# A nanobody against a pentatricopeptide repeat protein

Let's begin with a tryptophan. It sits on a helix of our target, a pentatricopeptide repeat-containing protein from Poales, near a tyrosine, an arginine and several leucines. Our binder is a nanobody aimed at that surface. Every structure and binding verdict here comes from prediction, and none from measurement.

The target sequence: MLRFGTQLHARISKNGLYASNTFVCNSFISLYANCGLTDESEQVFHEMPKRDVISWNSVIQGLGQNGCSRKALEIAETALDSNVCNENTFIAILTSCSHAGLVVEGLNYFNLMSQKYGIEPKLDHYICAIDMLGRAGRLQQAYDLLRRMPFAADSVAWSTLLNACLIHKNITEGRSAAREL

The starting nanobody: QVQLQESGGGLVQAGGSLRLSCAASGRTSSIVIVGWFRKAPGKEREFVAAIELSDDSEYYADSVKGRFAFSRDNAKNTVYLQMNSLKPEDTAVYYCVALGEDEDDYKDKEMESYWGQGTQVTVSS

The two are predicted to dock like this:
């Protein structure tokens, strides 16, 4: 699969079709990211002549899912400064923050969605924020957010909170055991 | 500290009913939410239901909505989950979870979670 995708990418680049088709470029950004090839994914993104919001979101998400959250957020800042963002940009930002444990930064981005960029958070953004708080062990803040959100909590929201409770319980029990040694 | 004791599991024919109990002891006044998760072999943990104790708001997974219902006995600090019209897909270990506020931590107000040991529910066809 990867060898075929790389060979196809090389043939398309040689024929110039690459430069004129943002959709094709976006597909290669995602292909490389899903294979863990973040350098190659970024190279497609930086070499493409015309980027759309999907281009930006794909590279941000790809970097975040591959453990490159600082670089993902640097690229996200460039997209935000250029006003090339939508609600999916913030999904990519928030999930990158969640995976990296960047709670202060993620909450700041969550608040800026509406305040600066005029994008109202949807249920999926609230779930991302709840997950981020929960992974960091901030159960009270996660519960408060679930209560405050202007959406009826669904099974995904409750699963997110309760899974966070399990993660937090395991961390707390490990710390207590270490102290008694 | 809060301890939870589940009971009410067992073997039942499809279409039957069981009532799960989650009895709390200790500092039970701190509990704000009681919920149920379930875990079947080879599947991830699944949210089943939750009740907020302040206003009795109830939340159910779509897979159990209309079949499962909460009730309470405050004198016994016990929350019940009535499970009707049981299906083989409901077969799992059911865990009670309680979320409580830590009243002694003013600077870092955090919720604590308390978990029961689990009770097996088996629904035969």
């Amino acid at each position: 699969m990867l060898r075929f995708g790389t060979q196809l990418h090389a043939r398309i680049s040689k024929n110039g079709l690459y430069a004129s088709n943002t959709f094709v470029c976006n597909s290669f950004i995602s292909l490389y990211a899903n294979c863990g090839l973040t350098d190659e994914s970024e190279q497609v993104f930086h070499e493409m002549p015309k980027r759309d919001v999907i281009s930006w979101n794909s590279v941000i998400q790809g970097l975040g899912q591959n453990g490159c959250s600082r670089k993902a957020l640097e690229i996200a800042e460039t997209a935000l400064d250029s006003n090339v963002c939508n609600e999916n940009t913030f999904i990519a930002i928030l999930t990158s923050c969640s995976h990296a444990g960047l709670v202060v930064e993620g909450l700041n981005y969550f608040n800026l969605m509406s305040q600066k960029y005029g994008i109202e958070p949807k249920l999926d953004h609230y779930i991302c924020a709840i997950d981020m708080l929960g992974r960091a062990g901030r159960l009270q803040q996660a519960y408060d957010l679930l209560r405050r959100m202007p959406f009826a909590a669904d099974s995904v929201a409750w699963s997110t909170l309760l899974n966070a409770c399990l993660i937090h319980k395991n961390i707390t029990e490990g710390r207590s055991a270490a102290r008694e040694l | 500290q809060v301890q939870l004791q589940e009971s009410g599991g067992g073997l039942v024919q499809a279409g039957g009913s069981l009532r799960l109990s989650c009895a709390a002891s200790g500092r039970t006044s701190s509990i704000v939410i009681v919920g149920w998760f379930r875990k079947a072999p080879g599947k991830e943990r699944e949210f089943v239901a939750a009740i907020e104790l302040s206003d009795d708001s109830e939340y159910y997974a779509d897979s159990v909505k209309g079949r499962f219902a909460f009730s309470r006995d405050n004198a016994k600090n016990t929350v019940y989950l009535q499970m009707n019209s049981l299906k083989p897909e409901d077969t799992a270990v059911y865990y009670c979870v309680a979320l409580g506020e830590d009243e002694d931590d003013y600077k870092d107000k955090e919720m604590e979670s308390y978990w029961g040991q689990g009770t097996q529910v088996t629904v035969s066809s």

Numbering runs sequentially along each chain, not by an antibody scheme. The tryptophan is the target's W158. The nanobody meets this site with its three CDR loops and part of its framework. Each trial mutates the baseline, meaning the best design so far.

## Trial 1

We start with I33->N + S54->F + L99->V. The binder's I33, in CDR1, rests against the target's Y143 and W158. S54 in CDR2 grazes R147, and L99 in CDR3 leans on C165.

Predicted binding worsens sharply, and no reliable pose emerges. A polar asparagine may suit those aromatic rings poorly, but we cannot separate its effect from the others.

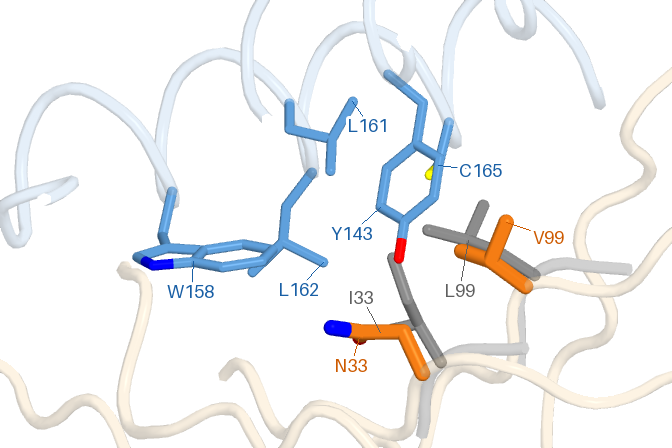
I33->N and L99->V near the target's Y143, W158 and C165, with old side chains in gray, new ones in orange and target residues in blue. In every panel, a dashed line is a polar contact in that particular model; some don't hold up in repeat predictions, and the text doesn't count them.

## Trial 2

Next is M111->L. This CDR3 methionine lies against the target's L139, Q140 and Y143.

My guess from the prediction is that binding is essentially unchanged, so the baseline stays. Leucine keeps the same partners, suggesting that another nonpolar side chain can do this job. Elsewhere, the binder's E52 gains contact with W158 and its K109 leaves Q140.

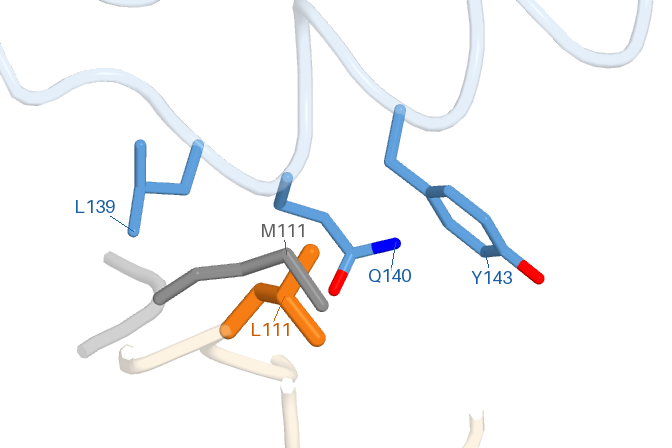
M111->L beside the target's L139, Q140 and Y143.

## Trial 3

Now take E58->T + E110->P + M111->F. E58 in CDR2 has no lasting target contact, E110 in CDR3 brushes Q140, and M111 sits against L139, Q140 and Y143.

This binder underperforms the baseline in predicted binding. F111 keeps methionine's partners, while T58 and P110 make no lasting contact. Proline might constrain the loop awkwardly, but the contacts identify no culprit.

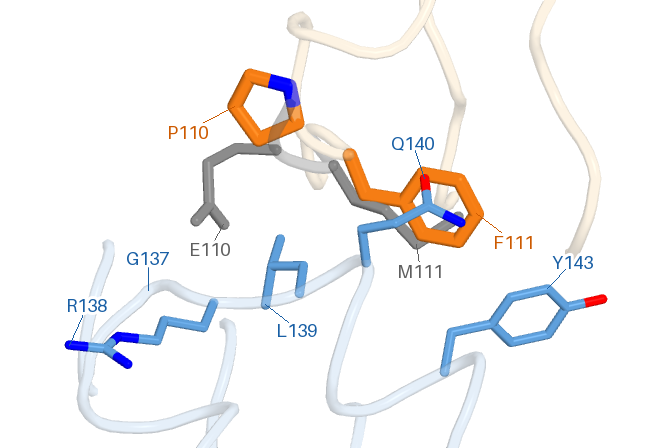
M111->F and E110->P near the target's L139, Q140 and Y143.

## Trial 4

E112->P changes a CDR3 glutamate that only skims the target's H168.

Modelled binding deteriorates greatly, with no dependable pose. So faint a contact hardly explains that. Perhaps glutamate supports a loop shape that its replacement cannot.

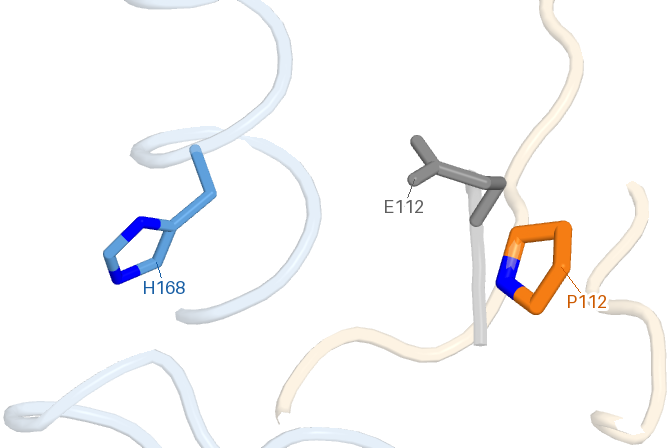
E112->P with the target's H168.

## Trial 5

Consider E52->I + L99->Q + K109->R. E52 in CDR2 forms a salt bridge with the target's R147. In CDR3, L99 touches C165 and K109 touches Q140.

I expect much weaker binding, as the prediction finds no convincing pose. Isoleucine cannot make the salt bridge, and glutamine puts a polar group at a nonpolar contact. Either could matter, as could the arginine.

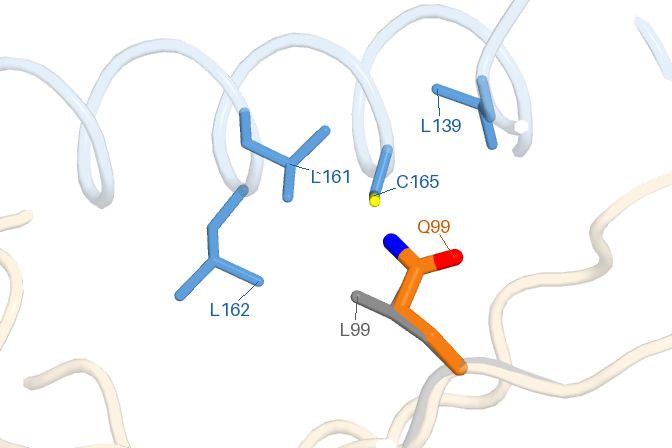
L99->Q, laid onto the earlier design's pose, near the target's L139, L161, L162 and C165.

## Trial 6

E52->D shortens the binder's salt-bridge partner for R147 by one carbon.

This design outperforms the baseline in predicted binding and replaces it. D52 keeps the bridge, hydrogen-bonds to Y143 and lies against W158. The binder's D55 now also pairs with R147, and Y59 reaches D154, although A50 loses contact with W158 and S113 with C165. The shorter acid probably lets CDR2 settle more closely around the arginine.

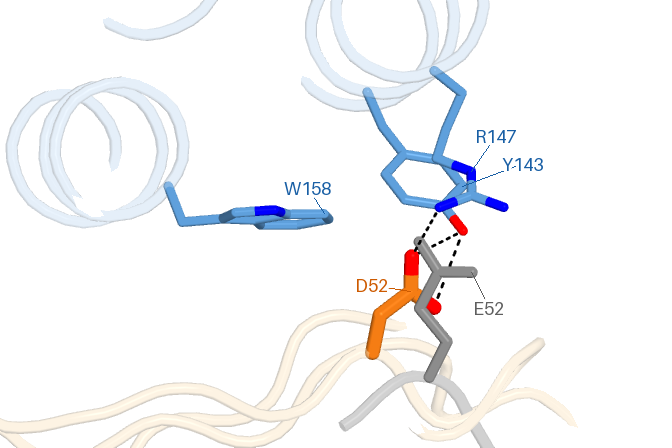
E52->D among the target's Y143, R147 and W158.

## Trial 7

D55->N swaps an acid for an amide in CDR2, where D55 forms a salt bridge with the target's R147.

Computed binding worsens, so we keep the baseline. N55 only grazes the arginine. The likely cost is giving up the charge pair with nothing to take its place.

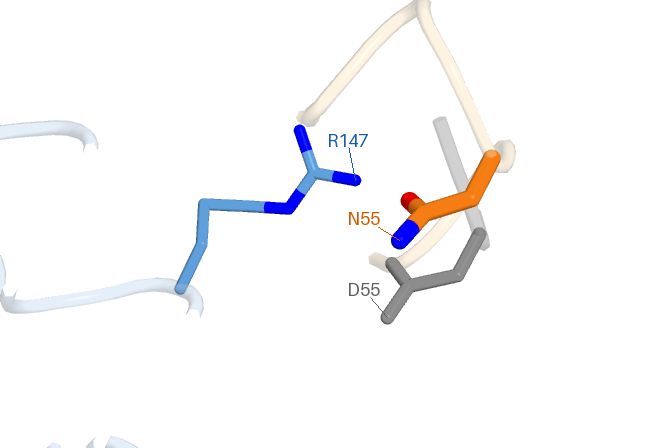
D55->N beside the target's R147.

## Trial 8

Here we make V32->Y + G100->A + M111->L. V32 in CDR1 touches the target's Y143, G100 in CDR3 has no stable contact, and M111 meets L139, Q140 and Y143.

My expectation is that binding stays about level, and the baseline stands. Y32 and L111 retain the old partners, and A100 finds none. The extra bulk seems tolerated without adding anything.

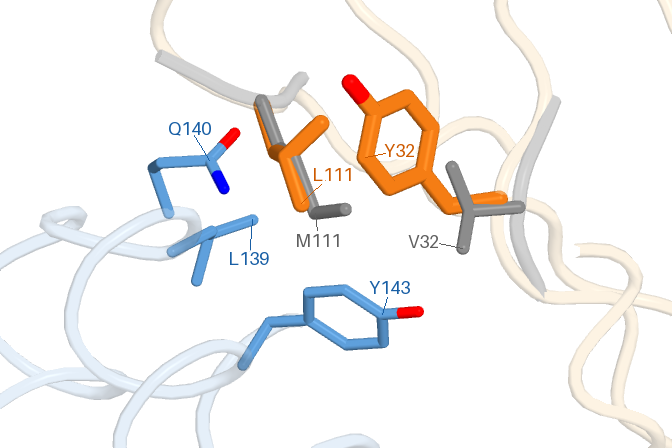
M111->L and V32->Y near the target's L139, Q140 and Y143.

## Trial 9

Y59->H alters a CDR2 tyrosine that lies along the target's D154, S155 and W158 and hydrogen-bonds to W158.

This variant roughly matches the baseline in modelled binding and is not kept. Histidine preserves the packing and hydrogen bond with W158 but loses the other partners. The tryptophan may therefore be the contact that counts here.

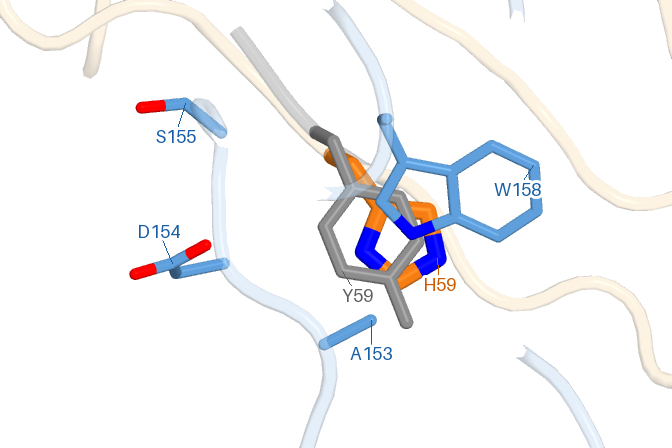
Y59->H near the target's D154, S155 and W158.

## Trial 10

Next comes Y59->K + L99->I + E112->Y. Y59 engages the target's D154, S155 and W158. L99 now nestles against L161, L162 and C165, while E112 skims L139.

Predicted binding falls steeply, leaving no trustworthy pose. Lysine lacks a ring to set against W158, and isoleucine branches differently from leucine, but this trial cannot apportion the blame.

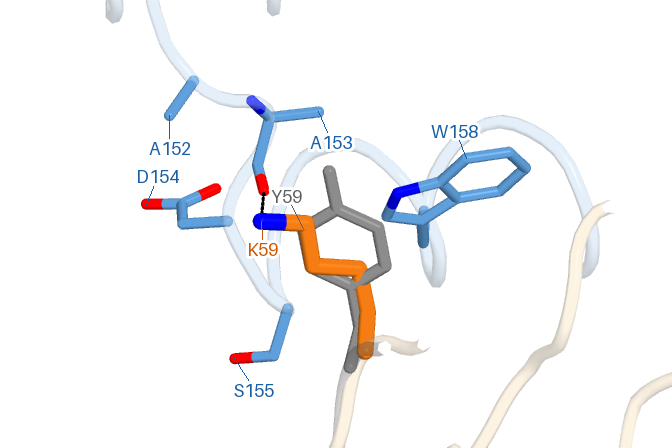
Y59->K near the target's D154, S155 and W158.

## Trial 11

Now try S54->R + D55->F + M111->L. S54 hydrogen-bonds to the target's Y143, D55 pairs with R147, and M111 contacts L139, Q140 and Y143.

My reading of the prediction is that binding strengthens, and all three mutations enter the baseline. R54 lies against Y143, F55 against R147, and L111 keeps methionine's partners. Arginine and aromatic rings often pair well, so F55 may compensate for the lost salt bridge as asparagine could not. Leucine was neutral earlier, which points toward the CDR2 pair without isolating either.

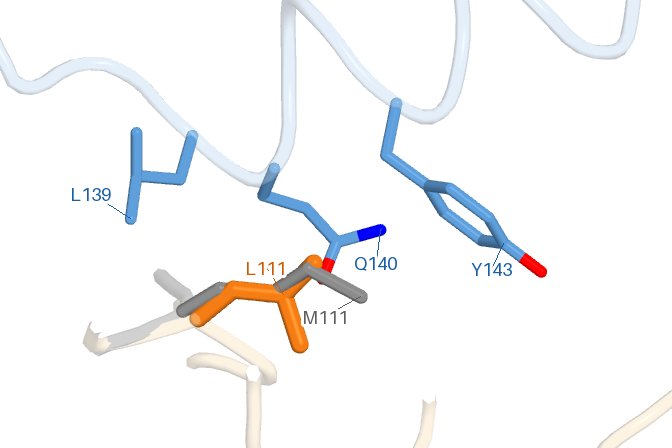
M111->L against the target's L139, Q140 and Y143.

## Trial 12

E112->Y is tried alone, at a CDR3 position that just brushes the target's L139.

This binder falls far below the baseline in predicted binding, with no credible pose. The same mutation may thus have sufficed for the loss in trial 10. Contacts offer little explanation, but with both proline and tyrosine faring badly, I suspect glutamate helps shape CDR3.

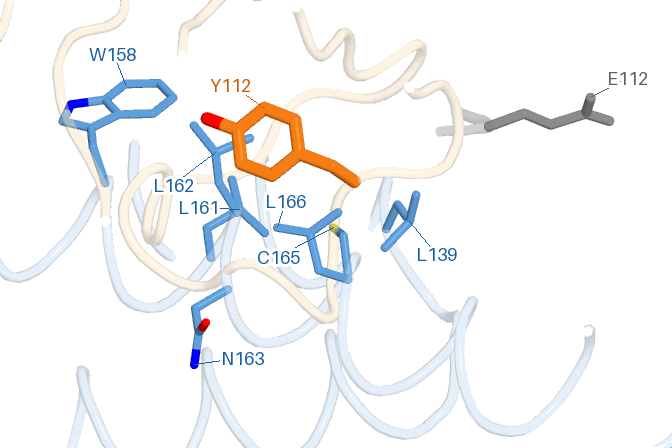
E112->Y, laid onto the earlier design's pose, near the target's L139, L162 and C165.

## Trial 13

L111->R + S113->E + Y114->R puts charges along the end of CDR3. L111 rests on the target's L139, Q140 and Y143, S113 meets C165, and Y114 grazes K169.

Modelled binding worsens greatly, and the pose shifts. R111 merely skims T172, E113 lies against K169, and R114 has no lasting partner. The binder's E110 also loses its hydrogen bond to the L139 backbone. Arginine plausibly fits badly where nonpolar residues sat, though the other charges may contribute.

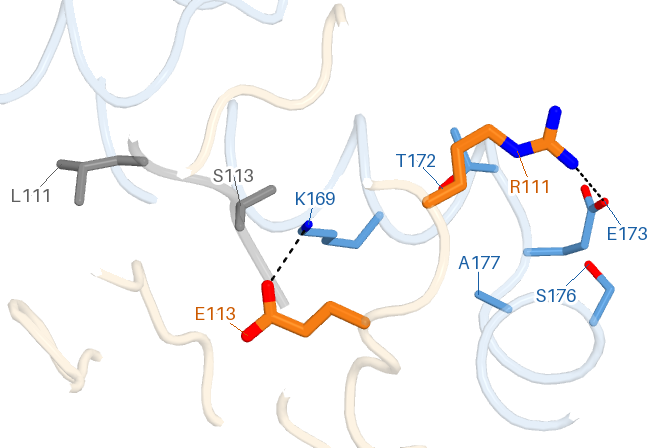
L111->R and S113->E, with the old binder laid onto the new pose, near the target's K169, T172 and E173.

## Trial 14

I33->V trims one carbon from the CDR1 residue touching the target's Y143 and W158.

My guess, going by the model, is that binding strengthens, and V33 joins the baseline. Its partners are unchanged, so contacts alone do not explain the gain. Valine may simply fit those rings more comfortably while staying nonpolar.

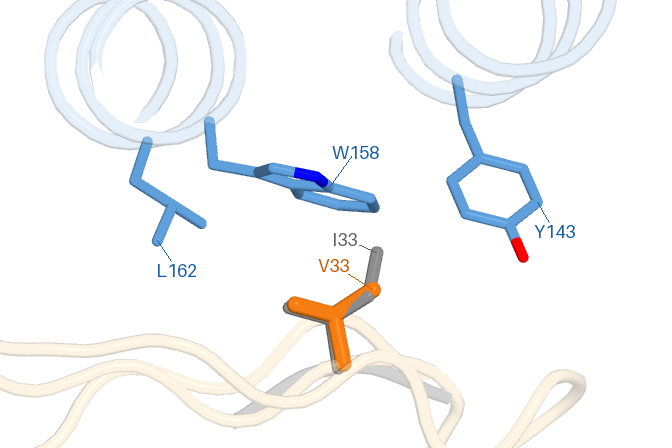
I33->V beside the target's Y143, W158 and L162.

## Trial 15

Take G35->A + E110->L + S113->G. G35 in CDR1 grazes the target's L162. In CDR3, E110 hydrogen-bonds to the backbone of L139 and Q140, while S113 touches C165 and makes a backbone hydrogen bond to K169.

This design trails the baseline badly in computed binding. A35 now presses on L162, but L110 and G113 keep only glancing contacts. The binder's R54, Y59 and V97 also lose contacts. Lost hydrogen bonds and crowding by alanine are both plausible causes.

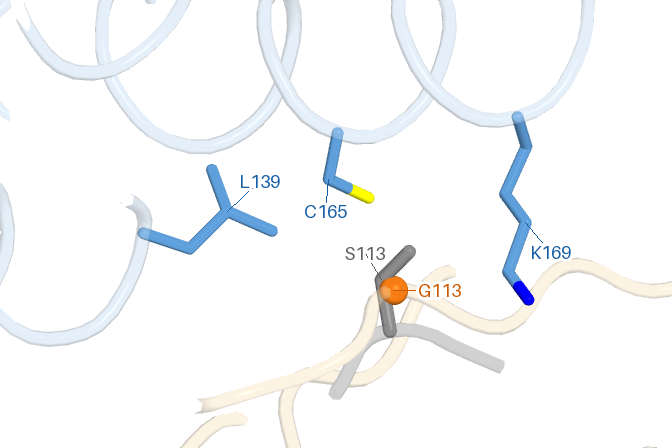
S113->G near the target's L139, C165 and K169.

## Trial 16

L111->F places a ring where the binder's leucine meets the target's L139, Q140 and Y143.

Predicted binding holds, and the baseline stays. F111 keeps those partners, while the binder's L99 trades L161 and L162 for L139, and V33 reaches L162. This spot seems to accept nonpolar side chains of several shapes, which makes phenylalanine a less likely culprit in trial 3.

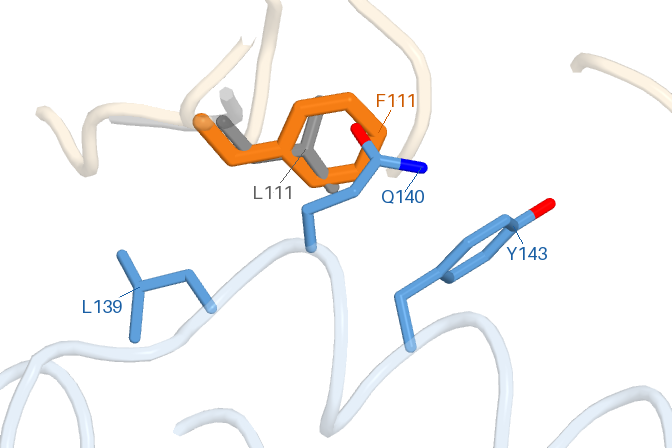
L111->F beside the target's L139, Q140 and Y143.

## What this target wants

The best design comes from trial 14 and carries I33->V + E52->D + S54->R + D55->F + M111->L. Its predicted binding is far better than the starting design's, and its interface is modelled with confidence.

Its sequence: QVQLQESGGGLVQAGGSLRLSCAASGRTSSIVVVGWFRKAPGKEREFVAAIDLRFDSEYYADSVKGRFAFSRDNAKNTVYLQMNSLKPEDTAVYYCVALGEDEDDYKDKELESYWGQGTQVTVSS

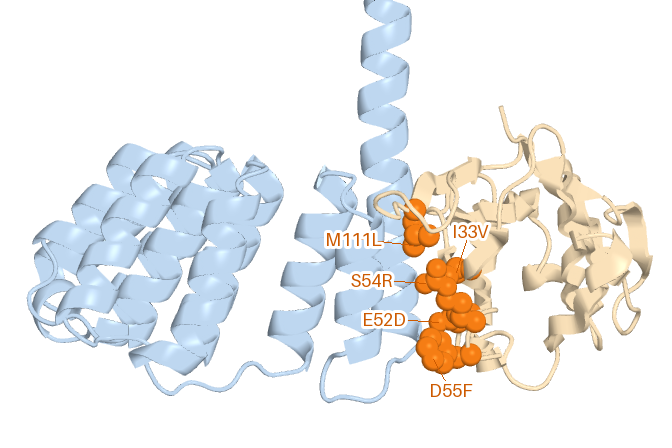
The final complex, with the target in pale blue, the binder in pale orange and side chains that differ from the start as orange spheres.

Around the target's Y143, R147 and W158, the predictions favor a small nonpolar residue at binder position 33 and a short acid at 52. They also favor R54 and F55, tested as a pair, and accept tyrosine or histidine at 59. Against L139, Q140 and Y143, position 111 suits methionine, leucine or phenylalanine.

The target's L161, L162 and L166 are covered by the binder's V97 and L99 and by framework residues F37, R45 and W115. Of these only L99 was varied, always alongside other mutations and always with a large predicted loss, so leucine is the cautious choice.

Finally, the predictions favor keeping the hydrogen bonds from E110 and S113, and keeping E112 despite its faint contact. They argue against proline or tyrosine at 112, a simple acid-to-amide swap at 55, and loading the end of CDR3 with new charges.